Client: My target is the addiction module toxin RelE, and my binder is a nanobody.

The target sequence is: MFVLKPTNQFDKDIKLMKKRSAKNINLIKDFLFKLEIDGVSGIDKKHRPHKLVGNYKDNWEAHIKPDLLIIWFEITEEKEIILLRVGTHSDLF

The starting nanobody is: QLQLVESGGGLVQAGGSMRLSCAASRNIDDYSMGWHRQAPGKQRELVAKIIVGLELYADSVKGRFTISRDNTKNTVYLQMNSLKVEDTAVYYCAALHVYEPRIYWGQGTQVTVSS

Predicted structure:
Amino acid sequence: MFVLKPTNQFDKDIKLMKKRSAKNINLIKDFLFKLEIDGVSGIDKKHRPHKLVGNYKDNWEAHIKPDLLIIWFEITEEKEIILLRVGTHSDLF
Amino acid sequence: QLQLVESGGGLVQAGGSMRLSCAASRNIDDYSMGWHRQAPGKQRELVAKIIVGLELYADSVKGRFTISRDNTKNTVYLQMNSLKVEDTAVYYCAALHVYEPRIYWGQGTQVTVSS
Repeated sequence: MFVLKPTNQFDKDIKLMKKRSAKNINLIKDFLFKLEIDGVSGIDKKHRPHKLVGNYKDNWEAHIKPDLLIIWFEITEEKEIILLRVGTHSDLF
Repeated sequence: QLQLVESGGGLVQAGGSMRLSCAASRNIDDYSMGWHRQAPGKQRELVAKIIVGLELYADSVKGRFTISRDNTKNTVYLQMNSLKVEDTAVYYCAALHVYEPRIYWGQGTQVTVSS
């Protein structure tokens, strides 16, 4: 199992999403539960998880749905996941 | 140095309800709190967790179990409704410090669901 560690910015992203969409919050909950169990290995390929380039090691991005993105960082040897961002393309860019 | 003490377990009939409590020895504001369970001959599994104000649940308990916390009492609860025989397990409270990779476990409380 991985330890999920949210950043302050991830907390703000969640607060914003709670105001907008209960449906998206439920999708995020399901994604986070599976992510905690086995990290990226536990994520269905339909979410298209992929590593970002030129940044921190093990930095990942996935689509919870087409316009709902999550960005996290895995520290595999410590079994830790840093939750960086979650939101729509418009929120993150 | 963080101590967790579970209570509320016992014997219950299938279809019944039970509430587990987890009292922490100190403030839990900086902890992500959760419940795990271990059935005989099985690995310990995550049942429910609170992280960033979100309540996460295993698919097997979704809609039947509710996790909650009261930070003023340093206590976490697991409300278990519509209990099934397959919910029989030792239930463990877990606390994870948000700044340090350290997991604290309670001693566990037995939940037995009879048919």

What does the site look like?

Consultant: It spans helices and neighbouring strands, with hydrophobic target residues such as Phe10, Ile14, Leu32 and Phe33 among charged ones such as Asp11, Lys29 and Glu36. Every structure and ranking here is computed, with no measurement behind it. Numbering runs sequentially along each chain, without an antibody scheme.

Client: What happens if the nanobody swaps leucine 54 to isoleucine and leucine 56 to phenylalanine?

Consultant: That mutant ranks lower than the start. Both leucines sit in CDR2, where Leu54 rests against the target's Ile14, Ile25 and Lys29, and Leu56 against its Lys29, Leu32 and Phe33. The replacements are still hydrophobic, so shape may matter, but the mutant has no reliable pose to inspect.

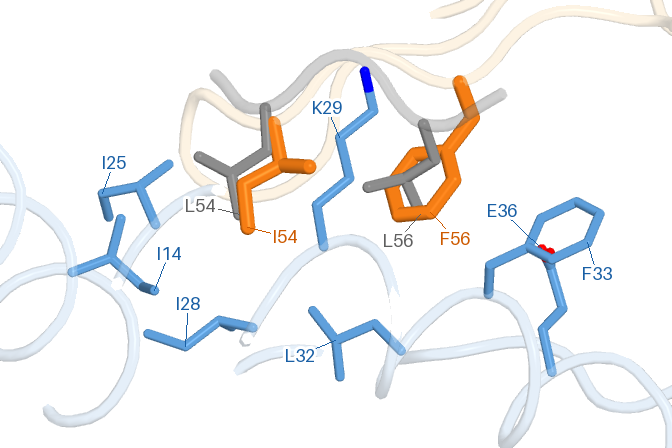
Leucine 54 to isoleucine and leucine 56 to phenylalanine, with old side chains gray, new ones orange, and target residues including Ile14, Lys29 and Phe33 blue. Dashes in these pictures mark polar contacts in a single prediction; the text follows the consensus of the predictions, so the two can differ.

Client: How about glutamate 55 to aspartate with leucine 56 to tryptophan?

Consultant: It also ranks lower. The binder's Glu55 forms a salt bridge with target Lys29. Aspartate keeps the charge with less reach, while tryptophan may crowd the helix next door. The mutant's placement is too uncertain to confirm either effect.

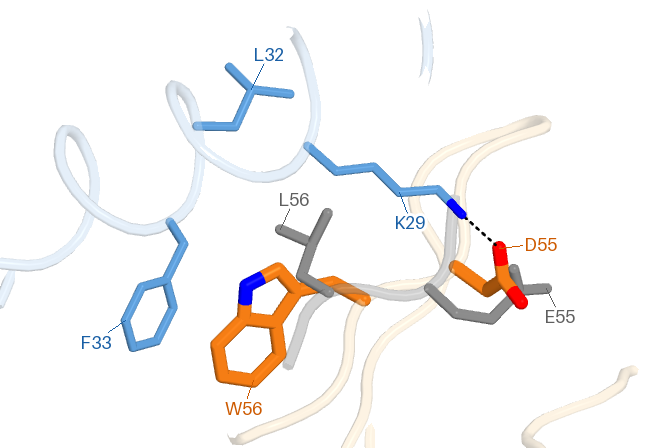
Glutamate 55 to aspartate and leucine 56 to tryptophan, beside target Lys29, Leu32 and Phe33.

Client: And glycine 53 to arginine with isoleucine 103 to leucine?

Consultant: This pair ranks below the start. The backbone of Gly53 in CDR2 hydrogen-bonds to target Lys18, while Ile103 in CDR3 only grazes target Val3. Arginine might be repelled by that lysine, though no dependable structure shows it.

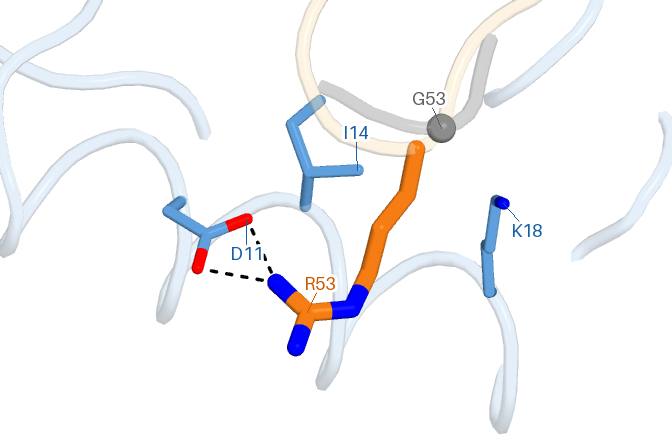
Glycine 53 to arginine, near target Asp11, Ile14 and Lys18.

Client: What about leucine 56 to aspartate and leucine 96 to serine?

Consultant: The ranking is lower, and the new contacts can't be assigned. Leu96 in CDR3 originally leans on target Val3, so two hydrophobic side chains go at once. Putting a charge against the target's Leu32 and Phe33 is plausibly costly.

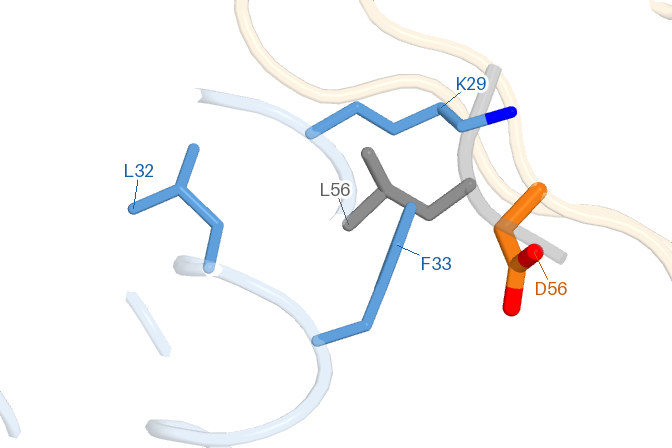
Leucine 56 to aspartate, beside target Lys29, Leu32 and Phe33.

Client: Tyrosine 57 to arginine, with proline 101 to leucine?

Consultant: Again it ranks lower. Tyr57 in CDR2 just brushes target Phe33, and Pro101 in CDR3 skims target Lys5 and Glu80. With such faint contacts and no trustworthy new pose, the cause is unclear.

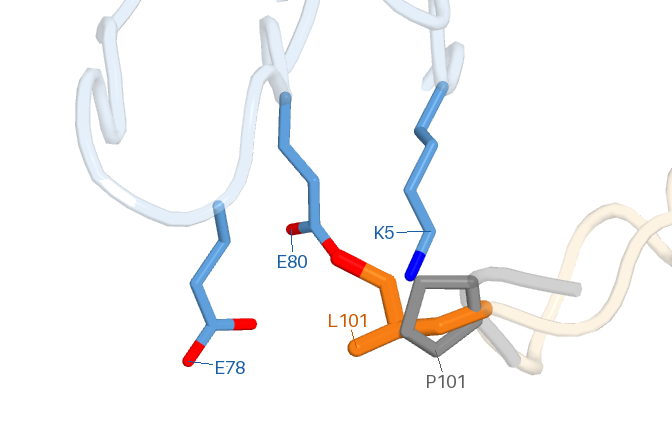
Proline 101 to leucine, near target Lys5, Glu78 and Glu80.

Client: How does valine 52 to serine fare with proline 101 to glycine?

Consultant: It ranks far higher and becomes the current lead. Val52 in CDR2 lies against the target's Pro6, Phe10 and Ile14. Serine keeps the Phe10 contact and adds a hydrogen bond to target Asp11, so a small hydroxyl seems to suit this partly polar spot. Gly101 hardly meets target Val3 and Lys5, but may free the loop from proline's rigidity. Either swap could be responsible.

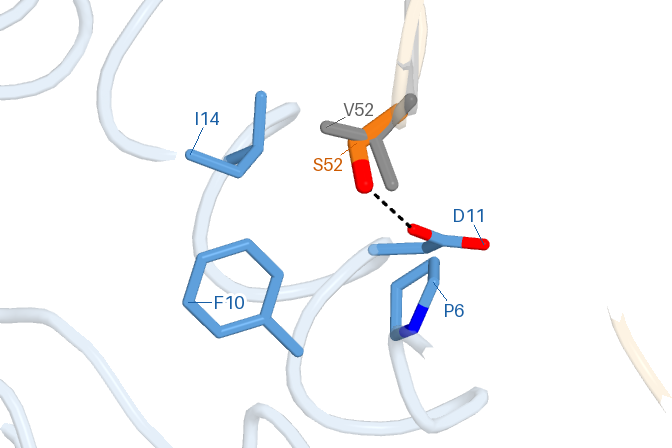
Valine 52 to serine, among target Pro6, Phe10, Asp11 and Ile14.

Client: On that lead, what about tyrosine 57 to methionine and isoleucine 103 to threonine?

Consultant: The mutant ranks higher, so both swaps carry forward. Methionine brushes target Phe33 as tyrosine does, and Thr103 gives up a faint touch on target Val3 without gaining a steady partner. These contacts don't explain the gain.

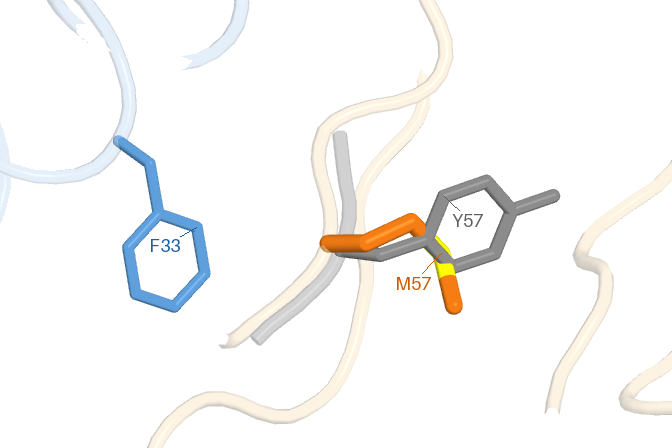
Tyrosine 57 to methionine, beside target Phe33.

Client: And leucine 96 to serine with glutamate 100 to serine?

Consultant: This ranks far higher and takes over as the current lead. Ser96 only grazes target Val3, while Ser100 keeps glutamate's light touch on target Lys5 and also skims Glu80. Elsewhere, framework Leu46 gains packing against the target's Glu36 and Ile37, and Val98 in CDR3 against its Pro6. Smaller side chains may let the nanobody settle better, and removing a negative charge near Glu80 could help. Ser96 also appears in the lower-ranked Asp56 mutant, which casts suspicion on that aspartate.

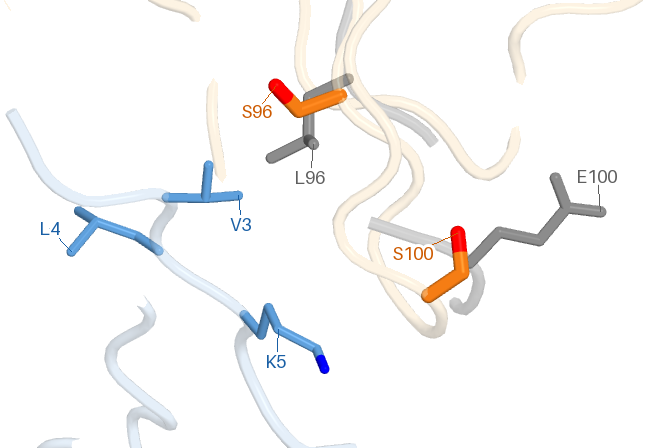
Leucine 96 to serine and glutamate 100 to serine, along target Val3, Leu4 and Lys5.

Client: What comes of serine 100 to arginine and glycine 101 to alanine?

Consultant: They rank lower than the current lead. The backbone of Arg100 hydrogen-bonds to target Lys5, and Ala101 makes only glancing contacts. However, the binder's Tyr99 loses its own backbone bond to Lys5, Val98 leaves target Pro6, and Ser52 leaves target Phe10. The loop seems to shift unfavorably.

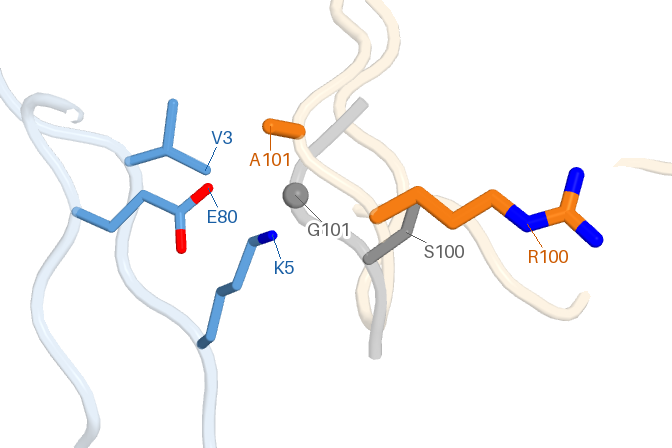
Serine 100 to arginine and glycine 101 to alanine, near target Val3, Lys5 and Glu80.

Client: Glutamate 55 to tryptophan, with leucine 56 to alanine?

Consultant: That ranks far lower, with no credible pose. Tryptophan cannot form the salt bridge to target Lys29, and alanine is probably too short to cover target Leu32 and Phe33. The two costs can't be separated.

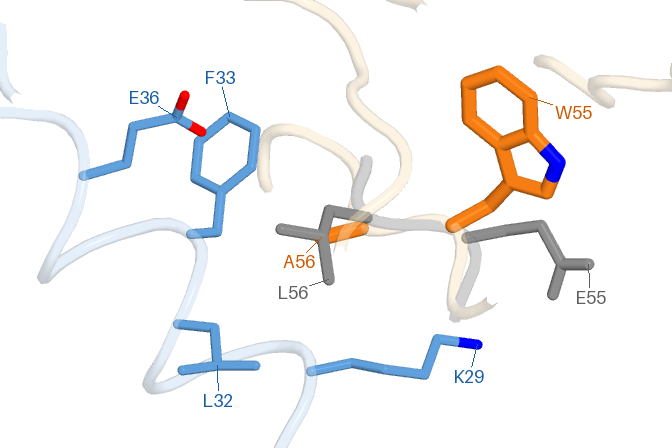
Glutamate 55 to tryptophan and leucine 56 to alanine, beside target Lys29, Leu32, Phe33 and Glu36.

Client: How about isoleucine 51 to phenylalanine and glutamate 55 to aspartate?

Consultant: The mutant ranks lower. In CDR2, Phe51 keeps isoleucine's contacts with target Leu4 and Pro6 and also reaches Leu83, while Asp55 still pairs with target Lys29. Yet the binder's Leu46 loses target Glu36 and Ile37, and Ser52 loses target Phe10. The larger ring or the shorter acid may tilt the nanobody.

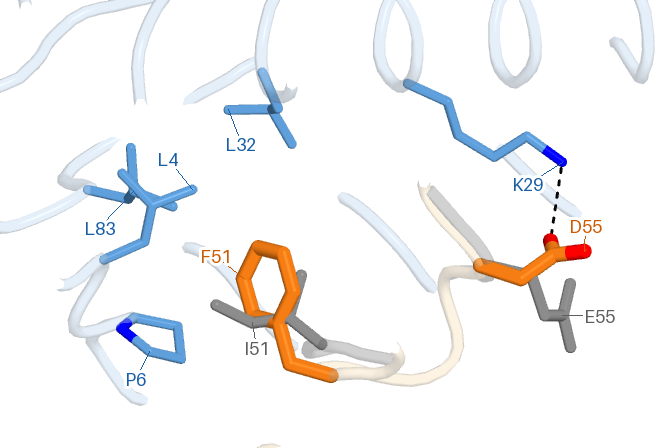
Isoleucine 51 to phenylalanine and glutamate 55 to aspartate, with target Leu4, Pro6, Lys29 and Leu83.

Client: And serine 100 to methionine with glycine 101 to methionine?

Consultant: It ranks below the current lead. Met100 gains a backbone hydrogen bond to target Lys5, while Met101 scarcely touches the target. The binder's Ser52 picks up target Ile14, and Val98 trades target Pro6 for Lys5. Losing the bridge from Glu55 to target Lys29, and Leu46's contact with target Ile37, may outweigh those additions.

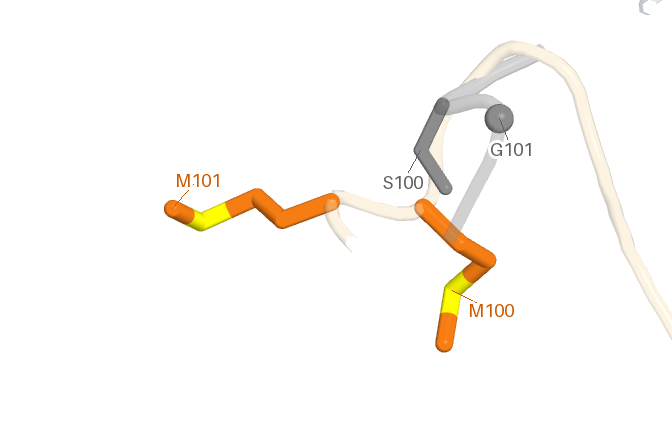
Serine 100 to methionine and glycine 101 to methionine, with the old binder overlaid on the new pose and no target residue near enough to draw.

Client: What about isoleucine 51 to phenylalanine with leucine 56 to tryptophan?

Consultant: Together they rank far lower. In the lead, Ile51 fits against target Leu4 and Pro6, and Leu56 against the helix bearing Phe33. Two large rings may overfill that space, although the mutant can't be placed reliably.

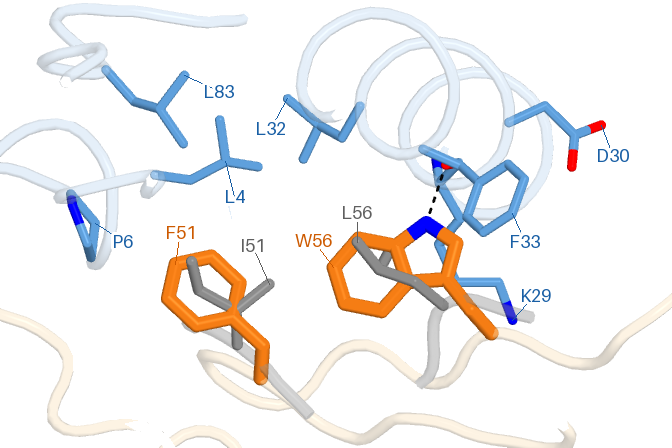
Isoleucine 51 to phenylalanine and leucine 56 to tryptophan, with target Leu4, Pro6, Leu32 and Phe33.

Client: Serine 52 to tryptophan, with alanine 58 to phenylalanine?

Consultant: This too ranks far lower, and its pose is uncertain. It removes the hydroxyl that bonds to target Asp11 and enlarges Ala58, a CDR2 residue already touching target Phe33. Crowding is plausible at either position.

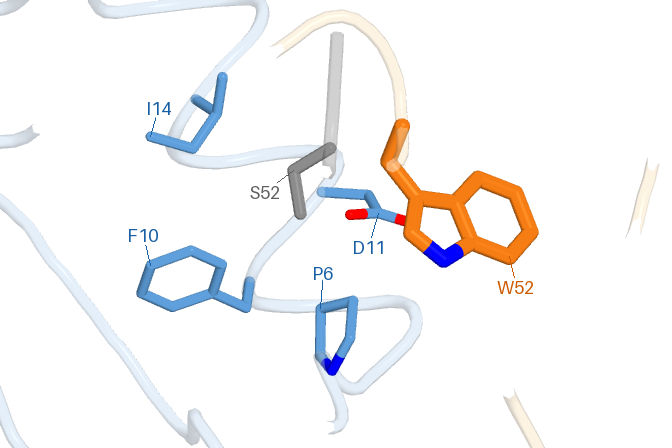
Serine 52 to tryptophan, among target Pro6, Phe10, Asp11 and Ile14.

Client: What if we swap methionine 57 to tyrosine and glycine 101 to serine?

Consultant: The result ranks lower. Position 57 still just brushes target Phe33, and Ser101 gains a hydrogen bond to target Glu80. But the backbone bond to target Lys5 passes from the binder's Tyr99 to Ser100, and Val98 comes off target Pro6. A new hydrogen bond may not repay a displaced loop.

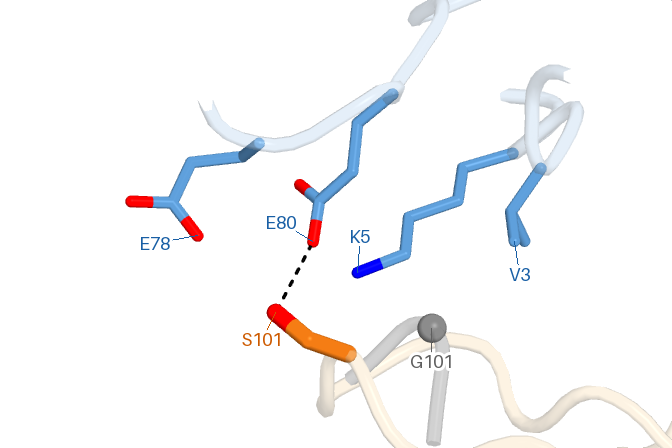
Glycine 101 to serine, near target Val3, Lys5, Glu78 and Glu80.

Client: And leucine 54 to isoleucine with glycine 101 to histidine?

Consultant: That mutant ranks lower as well. Ile54 keeps target Ile14 and Lys29 but misses Ile25. His101 lies against target Glu78 and Glu80, hydrogen-bonding to the latter. The binder's His97 and Ser100 replace Tyr99 as backbone partners of target Lys5, and Val98 again leaves target Pro6. Either loop could account for the drop.

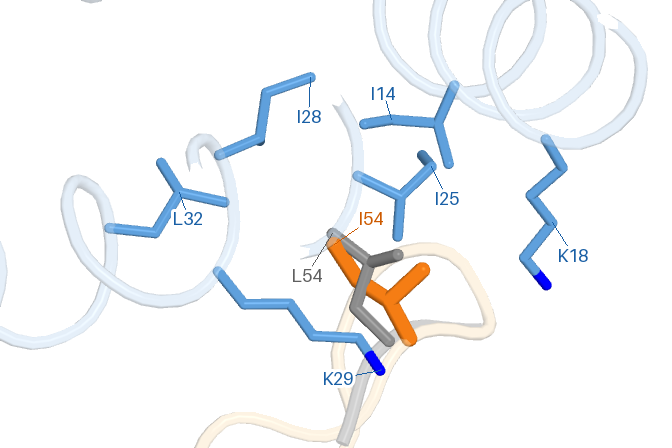
Leucine 54 to isoleucine, among target residues including Ile14, Ile25 and Lys29.

Client: How does leucine 56 to isoleucine do with tyrosine 99 to phenylalanine?

Consultant: It ranks lower. Ile56 meets the same target residues as leucine, Lys29, Leu32 and Phe33, and Phe99 retains the backbone bond to target Lys5. Altered branching or the missing hydroxyl might matter, but the contacts give no explanation.

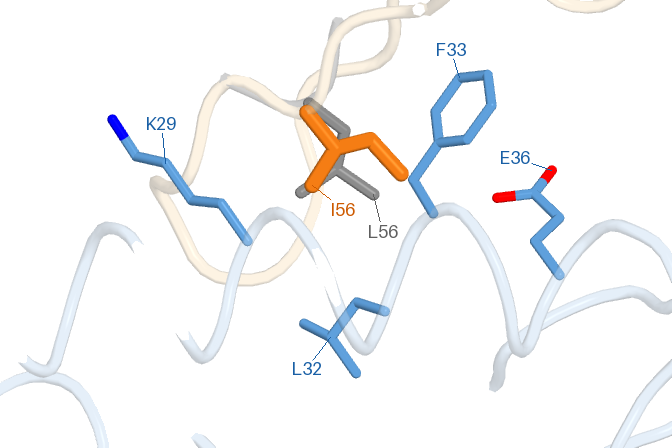
Leucine 56 to isoleucine, beside target Lys29, Leu32, Phe33 and Glu36.

Client: What about methionine 57 to tyrosine with valine 98 to arginine?

Consultant: It ranks about level, so the current lead stays. Arg98 keeps valine's contact with target Pro6, hydrogen-bonds to the backbone of Pro6 and Thr7, and forms a salt bridge with Asp11. Tyr57 grazes target Phe33 as methionine does. The cost of stripping water from arginine, or the return of tyrosine, may offset the new bonds.

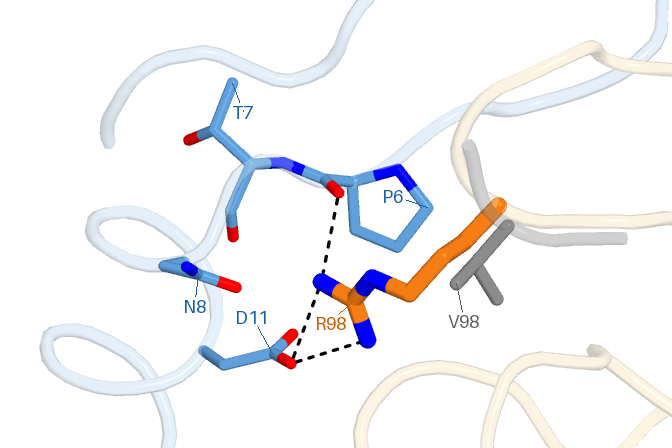
Valine 98 to arginine, near target Pro6, Thr7, Asn8 and Asp11.

Client: Which design is best overall?

Consultant: The one carrying Ser52, Met57, Ser96, Ser100, Gly101 and Thr103. It ranks far higher than the start, and its interface is predicted with confidence.

Its sequence is: QLQLVESGGGLVQAGGSMRLSCAASRNIDDYSMGWHRQAPGKQRELVAKIISGLELMADSVKGRFTISRDNTKNTVYLQMNSLKVEDTAVYYCAASHVYSGRTYWGQGTQVTVSS

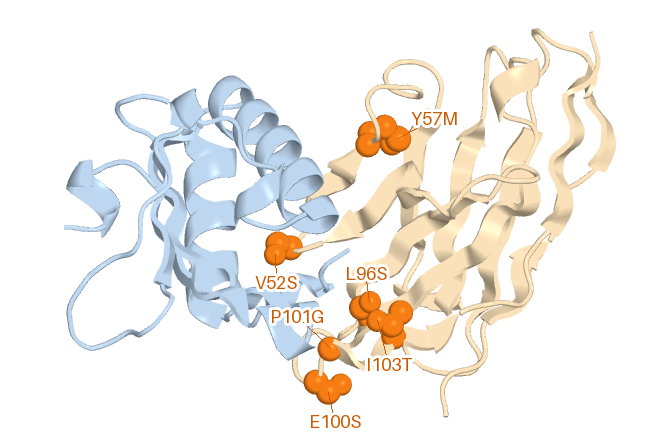
The whole final complex, with the target pale blue, the binder pale orange, and side chains that differ from the start as orange spheres.

Client: So what does this target want from a binder?

Consultant: The predictions favor a CDR2 with medium aliphatic side chains: Ile51 on the target's Leu4 and Pro6, and Leu54 and Leu56 on its helices. Around them they favor small residues, with Ser52 bonding to target Asp11, Gly53 to Lys18, and Ala58 resting on Phe33. The binder's Lys49, Glu55 and Lys62 supply opposite charges for the target's Glu36, Lys29 and Asp30, while framework His36 and Leu46 add packing.

In CDR3, they favor small residues at 96, 100 and 101, with Val98 on target Pro6 and the Tyr99 backbone bonded to target Lys5. They disfavor bulky rings at 51, 52 and 58, losing the acid at 55, and replacing Leu56 or Gly101. Because the swaps come in pairs, each single-position preference is an inference. Above all, they argue against adding a local contact at the expense of packing elsewhere.